# Fitting a nanobody to the helices of a DinB family protein

A helical surface rich in polar and charged side chains poses a chemical problem: a binder must displace water from these groups and repay the cost with hydrogen bonds, salt bridges or close packing. The target here, a DinB family protein from Bacillota, offered such a surface to a 112-residue nanobody. All structures and binding effects below were predicted by computer, and none was measured.

Target sequence: MNILMQRVIQALSLTNDFYETIEEHCLRFAIPDVPSNTIGEQAYCIIGARESYLKALKAGQWNGFECSLTDSHNKILLINKLKETHTNIEKYLQEVSIDNVNNNLLIDLLEHEVQHHGQLIRYAYANKIGFPKSWNARYTV

Starting nanobody: EVQLVESGGGLVQAGGSLRLSCVASGITLGDYSTAWYRQPPGNERDWVATIYDSNPRYADSVKGRFTVSRDNAKNTLYLQMNSLEPEDTATYYCWDSRAFIWGQGTLVTVSS

Predicted starting complex, target first:
Amino acid sequence: MNILMQRVIQALSLTNDFYETIEEHCLRFAIPDVPSNTIGEQAYCIIGARESYLKALKAGQWNGFECSLTDSHNKILLINKLKETHTNIEKYLQEVSIDNVNNNLLIDLLEHEVQHHGQLIRYAYANKIGFPKSWNARYTV
Amino acid sequence: EVQLVESGGGLVQAGGSLRLSCVASGITLGDYSTAWYRQPPGNERDWVATIYDSNPRYADSVKGRFTVSRDNAKNTLYLQMNSLEPEDTATYYCWDSRAFIWGQGTLVTVSS
Repeated sequence: MNILMQRVIQALSLTNDFYETIEEHCLRFAIPDVPSNTIGEQAYCIIGARESYLKALKAGQWNGFECSLTDSHNKILLINKLKETHTNIEKYLQEVSIDNVNNNLLIDLLEHEVQHHGQLIRYAYANKIGFPKSWNARYTV
Repeated sequence: EVQLVESGGGLVQAGGSLRLSCVASGITLGDYSTAWYRQPPGNERDWVATIYDSNPRYADSVKGRFTVSRDNAKNTLYLQMNSLEPEDTATYYCWDSRAFIWGQGTLVTVSS
């Protein structure tokens, strides 16, 4: 497993840690006074991108966005999908030949996940939500 | 600081058993995807086993012979290796996905 694959898995793990740490009612929080969705809807985009990029990696081409999360404000459903998608991507990366992986799609997945980390930092500050230790170490928050 | 320390490697005859340990400090393994990898002499690191959310997964080459487990009270990851073969000879590493770190490794040598 190369450095790009390891960084993808790290980003997925950081996302899962964030959502496992926050309370369910926080999933409905948005950023006041600007166009924003909710913290839960951020996870809908994350989960859908994880599912859609994994499908694209296996197929060799992008096939559109779809998401299997049915309720963005239900913590149990959201956490189960984050764990499921994390497991499925990690399994793929552990089993794929380095020479056969599409690095552009891997970079796209990594960039999408990390830009949501940047957004979630703003949601957390706006709503006075604390960060897990792993985020403090990674992002100096 | 975050550390992973492997132990339990050594010389063993084919068909024998070893139990590897990885003790973590500075992080809690129970909350993370943690894995065993191995590096055969002169080769790249290969995935061996992962445990995440209490669910173990194994590489095809070790299924049925190796068992990964985690003791959250001791913050320790284990690899029970049975029916060892010469092809299992490698330095075995513990890895944590959130902290993005490796241990120092423990050498396992399986003689024929």

Residues are numbered sequentially along each chain, without an antibody numbering scheme. Every substitution was in the nanobody, and each variant was built from and compared with the best design so far.

## Variant 1: S97Q

S97, in CDR3, hydrogen-bonded to target S13. With glutamine there, predicted affinity was much lower, and serine stayed. No reliable binding pose emerged, perhaps because the longer side chain lacked room against the helix.

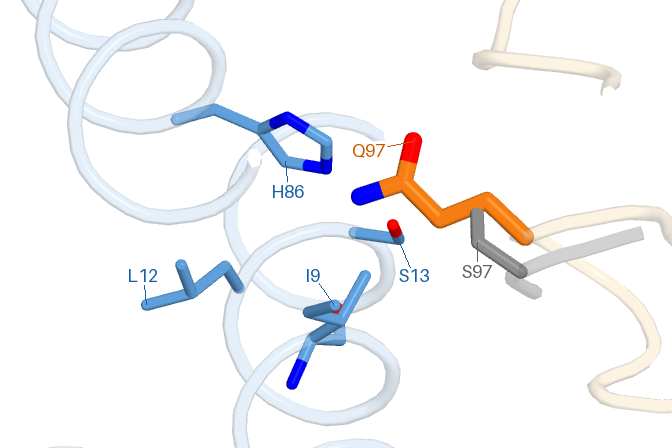
S97Q overlaid on the earlier pose, with the old side chain gray, the new one orange, and target I9, S13 and H86 blue. Here and below, any dashes link polar atoms that lie close in one sampled model; some don't hold up in repeat predictions, and the text doesn't count them.

## Variant 2: R98T

R98, in CDR3, only grazed target Q10, S13 and D17. The threonine variant outperformed the starting design in silico and was carried forward. T98 made similarly faint contacts, now including target L14 and S134, while nanobody W95 gained packing on target Q6. Removing a long, flexible side chain that did little may have helped the loop settle.

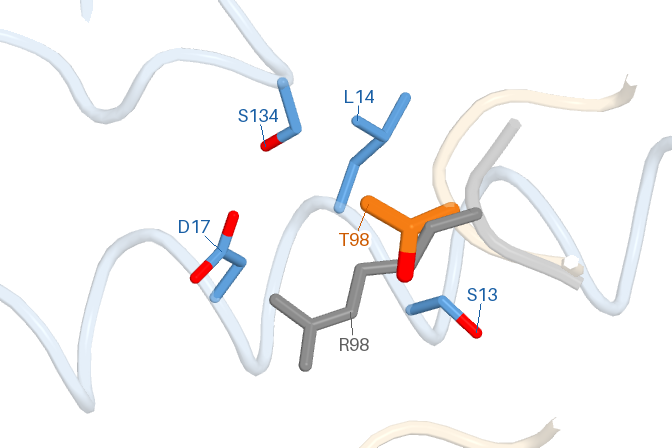
R98T beside target S13, L14, D17 and S134.

## Variant 3: Y52F

Y52, in CDR2, hydrogen-bonded to target N16 and packed on K83, H86 and T87. Removing its hydroxyl gave much higher predicted affinity, and F52 was kept.

The ring still lay against target K83 and H86. Nanobody Y32 traded a hydrogen bond to target D17 for one to E20 and gained packing on N16 and K83, while nanobody R57 lost a salt bridge to target E90. The gain may have owed more to this rearrangement than to the ring itself.

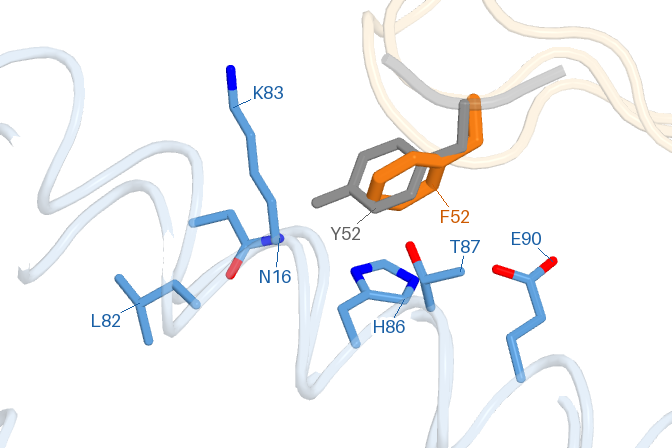
Y52F among target N16, K83, H86 and T87.

## Variant 4: T98E

In the best design so far, the backbone of T98 hydrogen-bonded to target Q10. Glutamate underperformed badly in silico and was dropped. The complex could not be modelled with confidence; repulsion from nearby target D17 was a plausible cause.

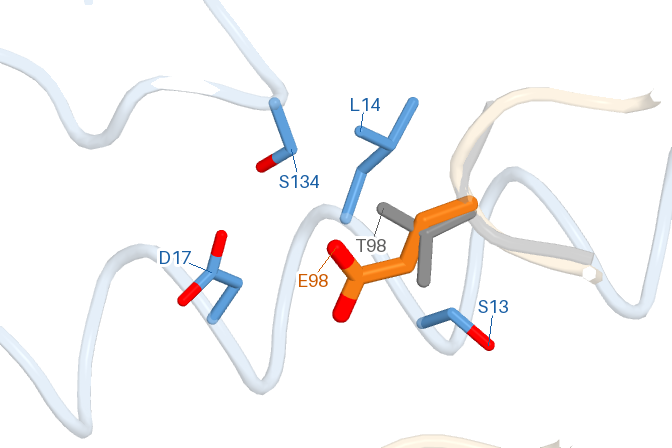
T98E near target S13, L14 and D17.

## Variant 5: T98M and A99Y

T98 offered its backbone hydrogen bond to target Q10, and its CDR3 neighbor A99 scarcely reached that residue. Predicted affinity was higher with the pair, and both were retained.

M98 preserved the backbone bond and packed on target S13, L14, D17 and S134, while Y99 covered target S134 and A137. The added buried surface probably outweighed contacts lost by nanobody Y32 and W102, though neither substitution could be credited alone.

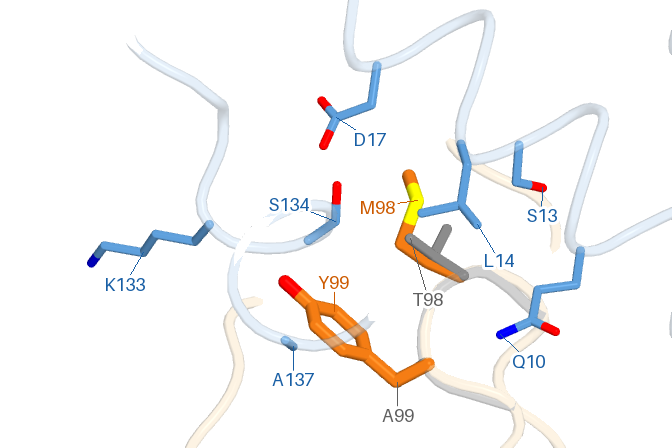
T98M and A99Y with target Q10, L14, D17, S134 and A137.

## Variant 6: Y99I

Y99 rested on target S134 and A137. Isoleucine lowered predicted affinity sharply, so tyrosine remained. I99 made only a backbone hydrogen bond to target Q10, and the nanobody shifted. Its I27 and Y32 found new contacts, but W47 and T50 let go of target Q94, and F52 left target K83. A short, branched side chain apparently could not replace the broad ring.

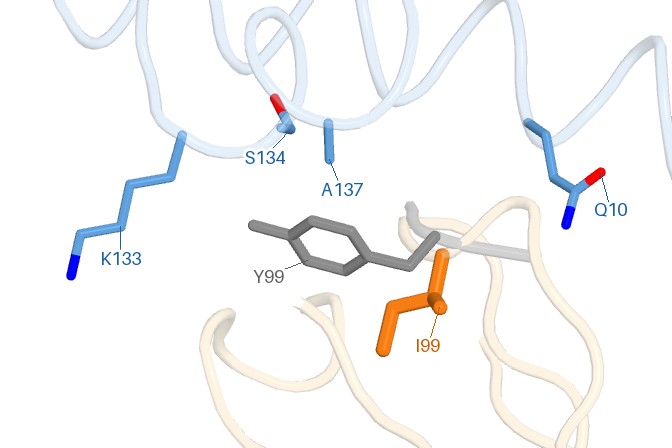
Y99I near target Q10, S134 and A137.

## Variant 7: F52Y

F52 packed on target K83, H86 and T87. Restoring the hydroxyl left predicted affinity essentially unchanged, and phenylalanine stayed. Y52 regained the hydrogen bond to target N16 but packed only on H86, possibly an even exchange. The large advantage of phenylalanine in variant 3 therefore seemed to depend on the surrounding sequence.

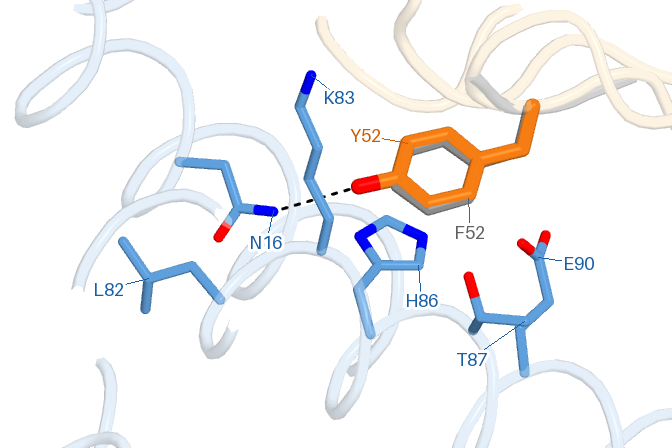
F52Y beside target N16, K83, H86 and T87.

## Variant 8: S33Y and F100Y

S33, in CDR1, hydrogen-bonded to target E90, while F100, in CDR3, packed on target I3, Q6, R7 and Q10. In silico, the double variant underperformed by a wide margin and was discarded. It yielded no dependable pose. Crowding at position 33 or burial of a hydroxyl at 100 could have been responsible.

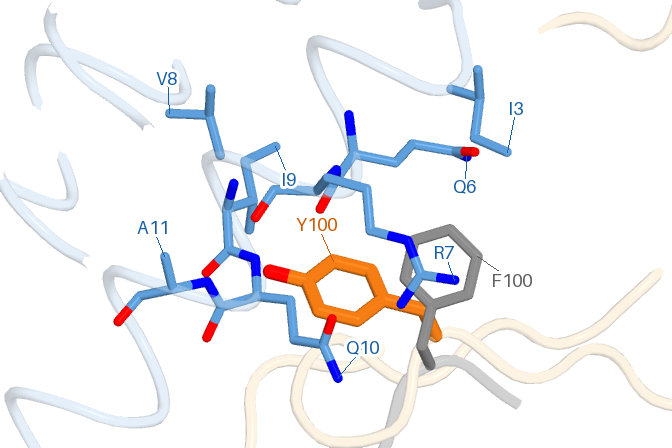
F100Y overlaid on the earlier pose, near target I3, Q6, R7 and Q10.

## Variant 9: F52V and M98R

F52 lay against target K83, H86 and T87; M98 bonded through its backbone to target Q10 and packed on S13, L14, D17 and S134. Predicted affinity fell steeply, and neither substitution was kept. The nanobody adopted a different pose, with V52 on target N127 and K128 and no persistent contact from R98. Disturbing two packing sites together probably undid the original fit.

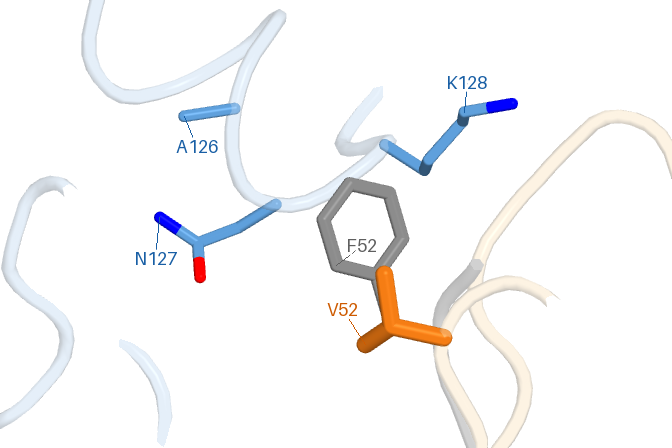
F52V with target A126, N127 and K128, the old binder overlaid on the new pose.

## Variant 10: F52W

The F52 ring covered target K83, H86 and T87. Tryptophan underperformed in silico and was set aside. Yet W52 retained all three contacts and added a hydrogen bond to target E90, while nanobody Y37 gained packing on target M1. The contacts did not explain the loss.

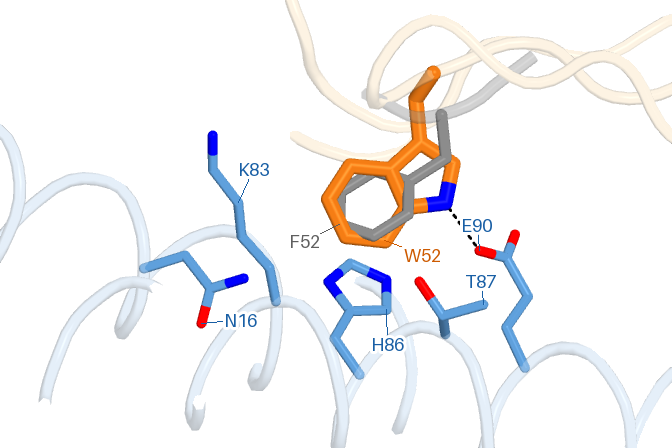
F52W among target K83, H86, T87 and E90.

## Variant 11: T50S and M98F

T50, in CDR2, hydrogen-bonded to target Q94, and M98 lay along target S13, L14, D17 and S134. This pair had far lower predicted affinity and was abandoned. No convincing pose was found. A rigid ring may have fitted less well than flexible methionine, or the threonine methyl may have helped orient its hydroxyl.

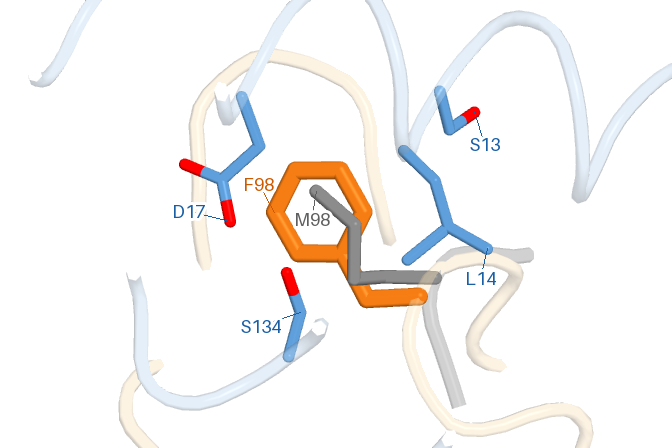
M98F beside target S13, L14, D17 and S134.

## Variant 12: S33T and F52L

S33 bonded to target E90, close to where F52 packed on target K83, H86 and T87. The variant underperformed heavily in silico, leaving the best design so far unchanged. Its placement on the target was uncertain. Either the extra methyl at 33 or the missing flat ring at 52 might have spoiled the fit.

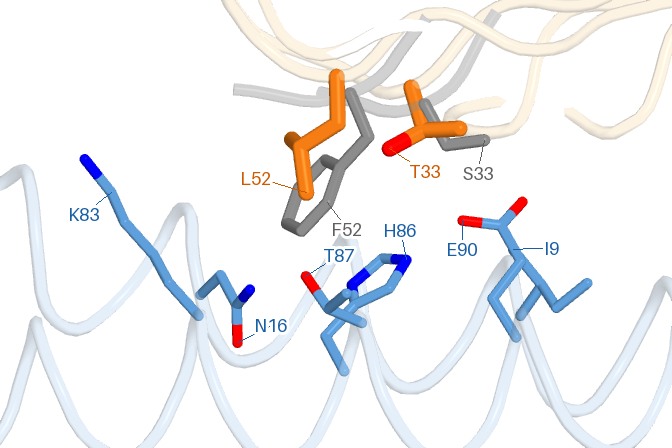
F52L and S33T overlaid on the earlier pose, near target K83, H86, T87 and E90.

## Variant 13: S33E and S97T

S33 and S97 hydrogen-bonded to target E90 and S13, respectively. Replacing both made predicted affinity much lower, so the serines stayed. The model gave no trustworthy pose. An acid facing target E90 would be expected to repel it, although T97 may also have contributed.

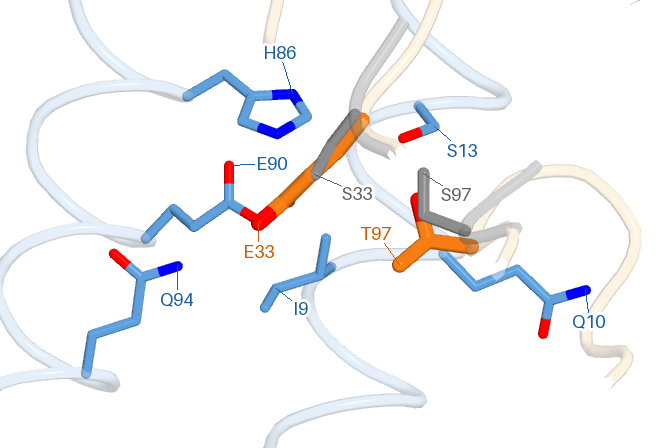
S33E and S97T overlaid on the earlier pose, with target I9, S13 and E90.

## Variant 14: F52G and F100Y

F52 contacted target K83, H86 and T87, and F100 contacted target I3, Q6, R7 and Q10. A large drop in predicted affinity ruled out the pair.

G52 made no lasting contact. Y100 hydrogen-bonded to target Q6 and packed on Q6, R7 and Q10, but no longer on I3. New contacts from nanobody Y32 and Y37 did not compensate. Losing the ring at 52 was a likely cause, though it was not isolated.

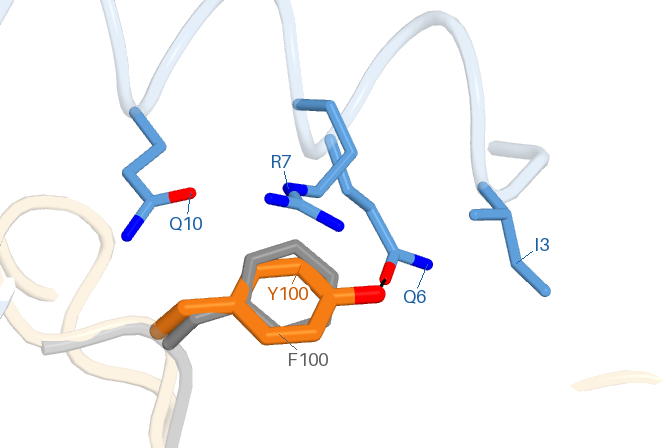
F100Y against target I3, Q6, R7 and Q10.

## Variant 15: F100H

F100 packed on target I3, Q6, R7 and Q10. Histidine greatly underperformed it in silico and was not adopted. With no well-defined pose to inspect, one could only infer that a polar ring suited the hydrocarbon portions of these side chains poorly.

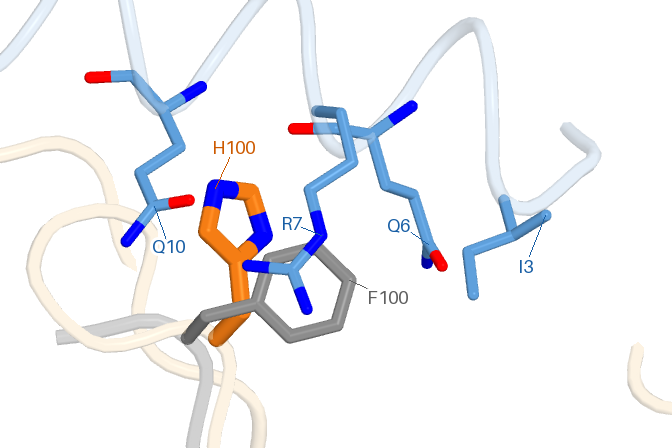
F100H overlaid on the earlier pose, beside target I3, Q6, R7 and Q10.

## Variant 16: S97P and F100L

S97 hydrogen-bonded to target S13, and F100 lay on target I3, Q6, R7 and Q10. Together the substitutions gave higher predicted affinity and became part of the best design so far.

P97 gave up the hydrogen bond and packed on target I9, while L100 held target Q6, R7 and Q10. In the nanobody framework, Y37 gained packing on target M1, and W102 both packed on and hydrogen-bonded to target Q6. Proline may have stiffened CDR3 while leucine made room for W102, but their contributions were not separated.

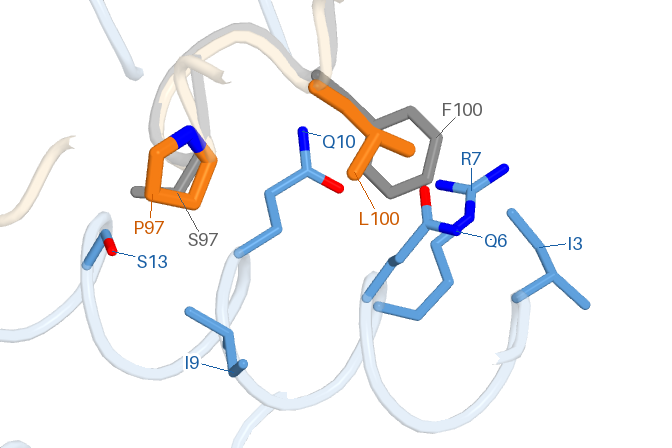
S97P and F100L along target Q6, R7, I9, Q10 and S13.

## Variant 17: Y99L

Y99 packed on target S134 and A137. With leucine, predicted affinity was far lower, and tyrosine was retained. L99 merely brushed target Q10 and A137, and nanobody T50 lost its hydrogen bond to target Q94. As with isoleucine, nonpolar character seemed insufficient without the ring's reach.

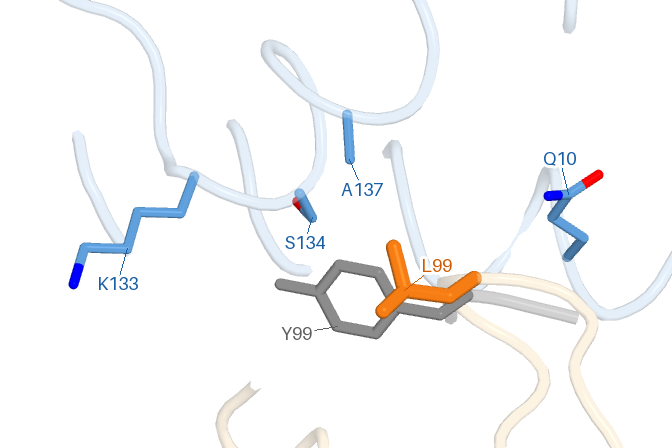
Y99L near target Q10, S134 and A137.

## What the predictions favored

The best design overall was variant 16, carrying Y52F, S97P, R98M, A99Y and F100L. Its interface was confidently modelled, and its predicted affinity was much higher than that of the starting nanobody.

Final nanobody: EVQLVESGGGLVQAGGSLRLSCVASGITLGDYSTAWYRQPPGNERDWVATIFDSNPRYADSVKGRFTVSRDNAKNTLYLQMNSLEPEDTATYYCWDPMYLIWGQGTLVTVSS

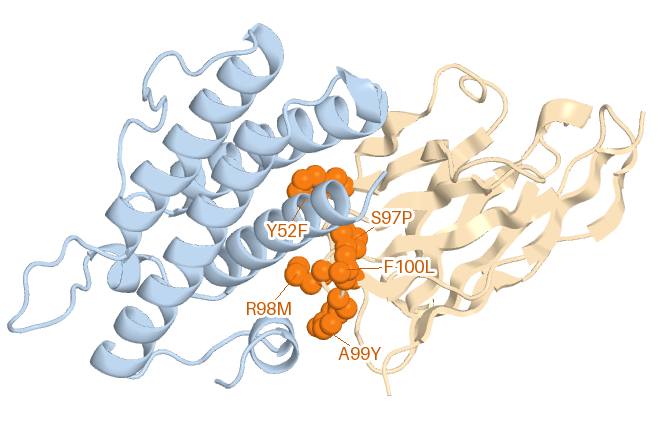
The final complex, with the target pale blue, the nanobody pale orange, and side chains that differ from the start as orange spheres.

The predictions favored a CDR3 that packed closely on the target: compact proline at 97 against I9, flexible methionine at 98 across S13, L14, D17 and S134, tyrosine at 99 over S134 and A137, and a nonpolar side chain at 100 along Q6, R7 and Q10. Nanobody W95 and W102 flanked these contacts at target Q6. At position 52, they favored a six-membered aromatic ring against target H86, with phenylalanine and tyrosine comparable once 98 and 99 had changed.

Polar contacts completed the modelled interface. Nanobody S33 and R57 engaged target E90, T50 and R57 bonded to target Q94, and D53 formed a salt bridge with target K83. Of these, only S33 and T50 were varied, always alongside another substitution, so their individual importance remained uncertain.

The predictions disfavored glutamate at 98, glutamine at 97, branched aliphatic residues at 99, histidine at 100 and tryptophan at 52. Variants that enlarged S33 or removed the ring at 52 also fared poorly, though each carried a second change. Overall, they favored side chains shaped to cover the helices, while an extra hydrogen bond was no guarantee of higher predicted affinity.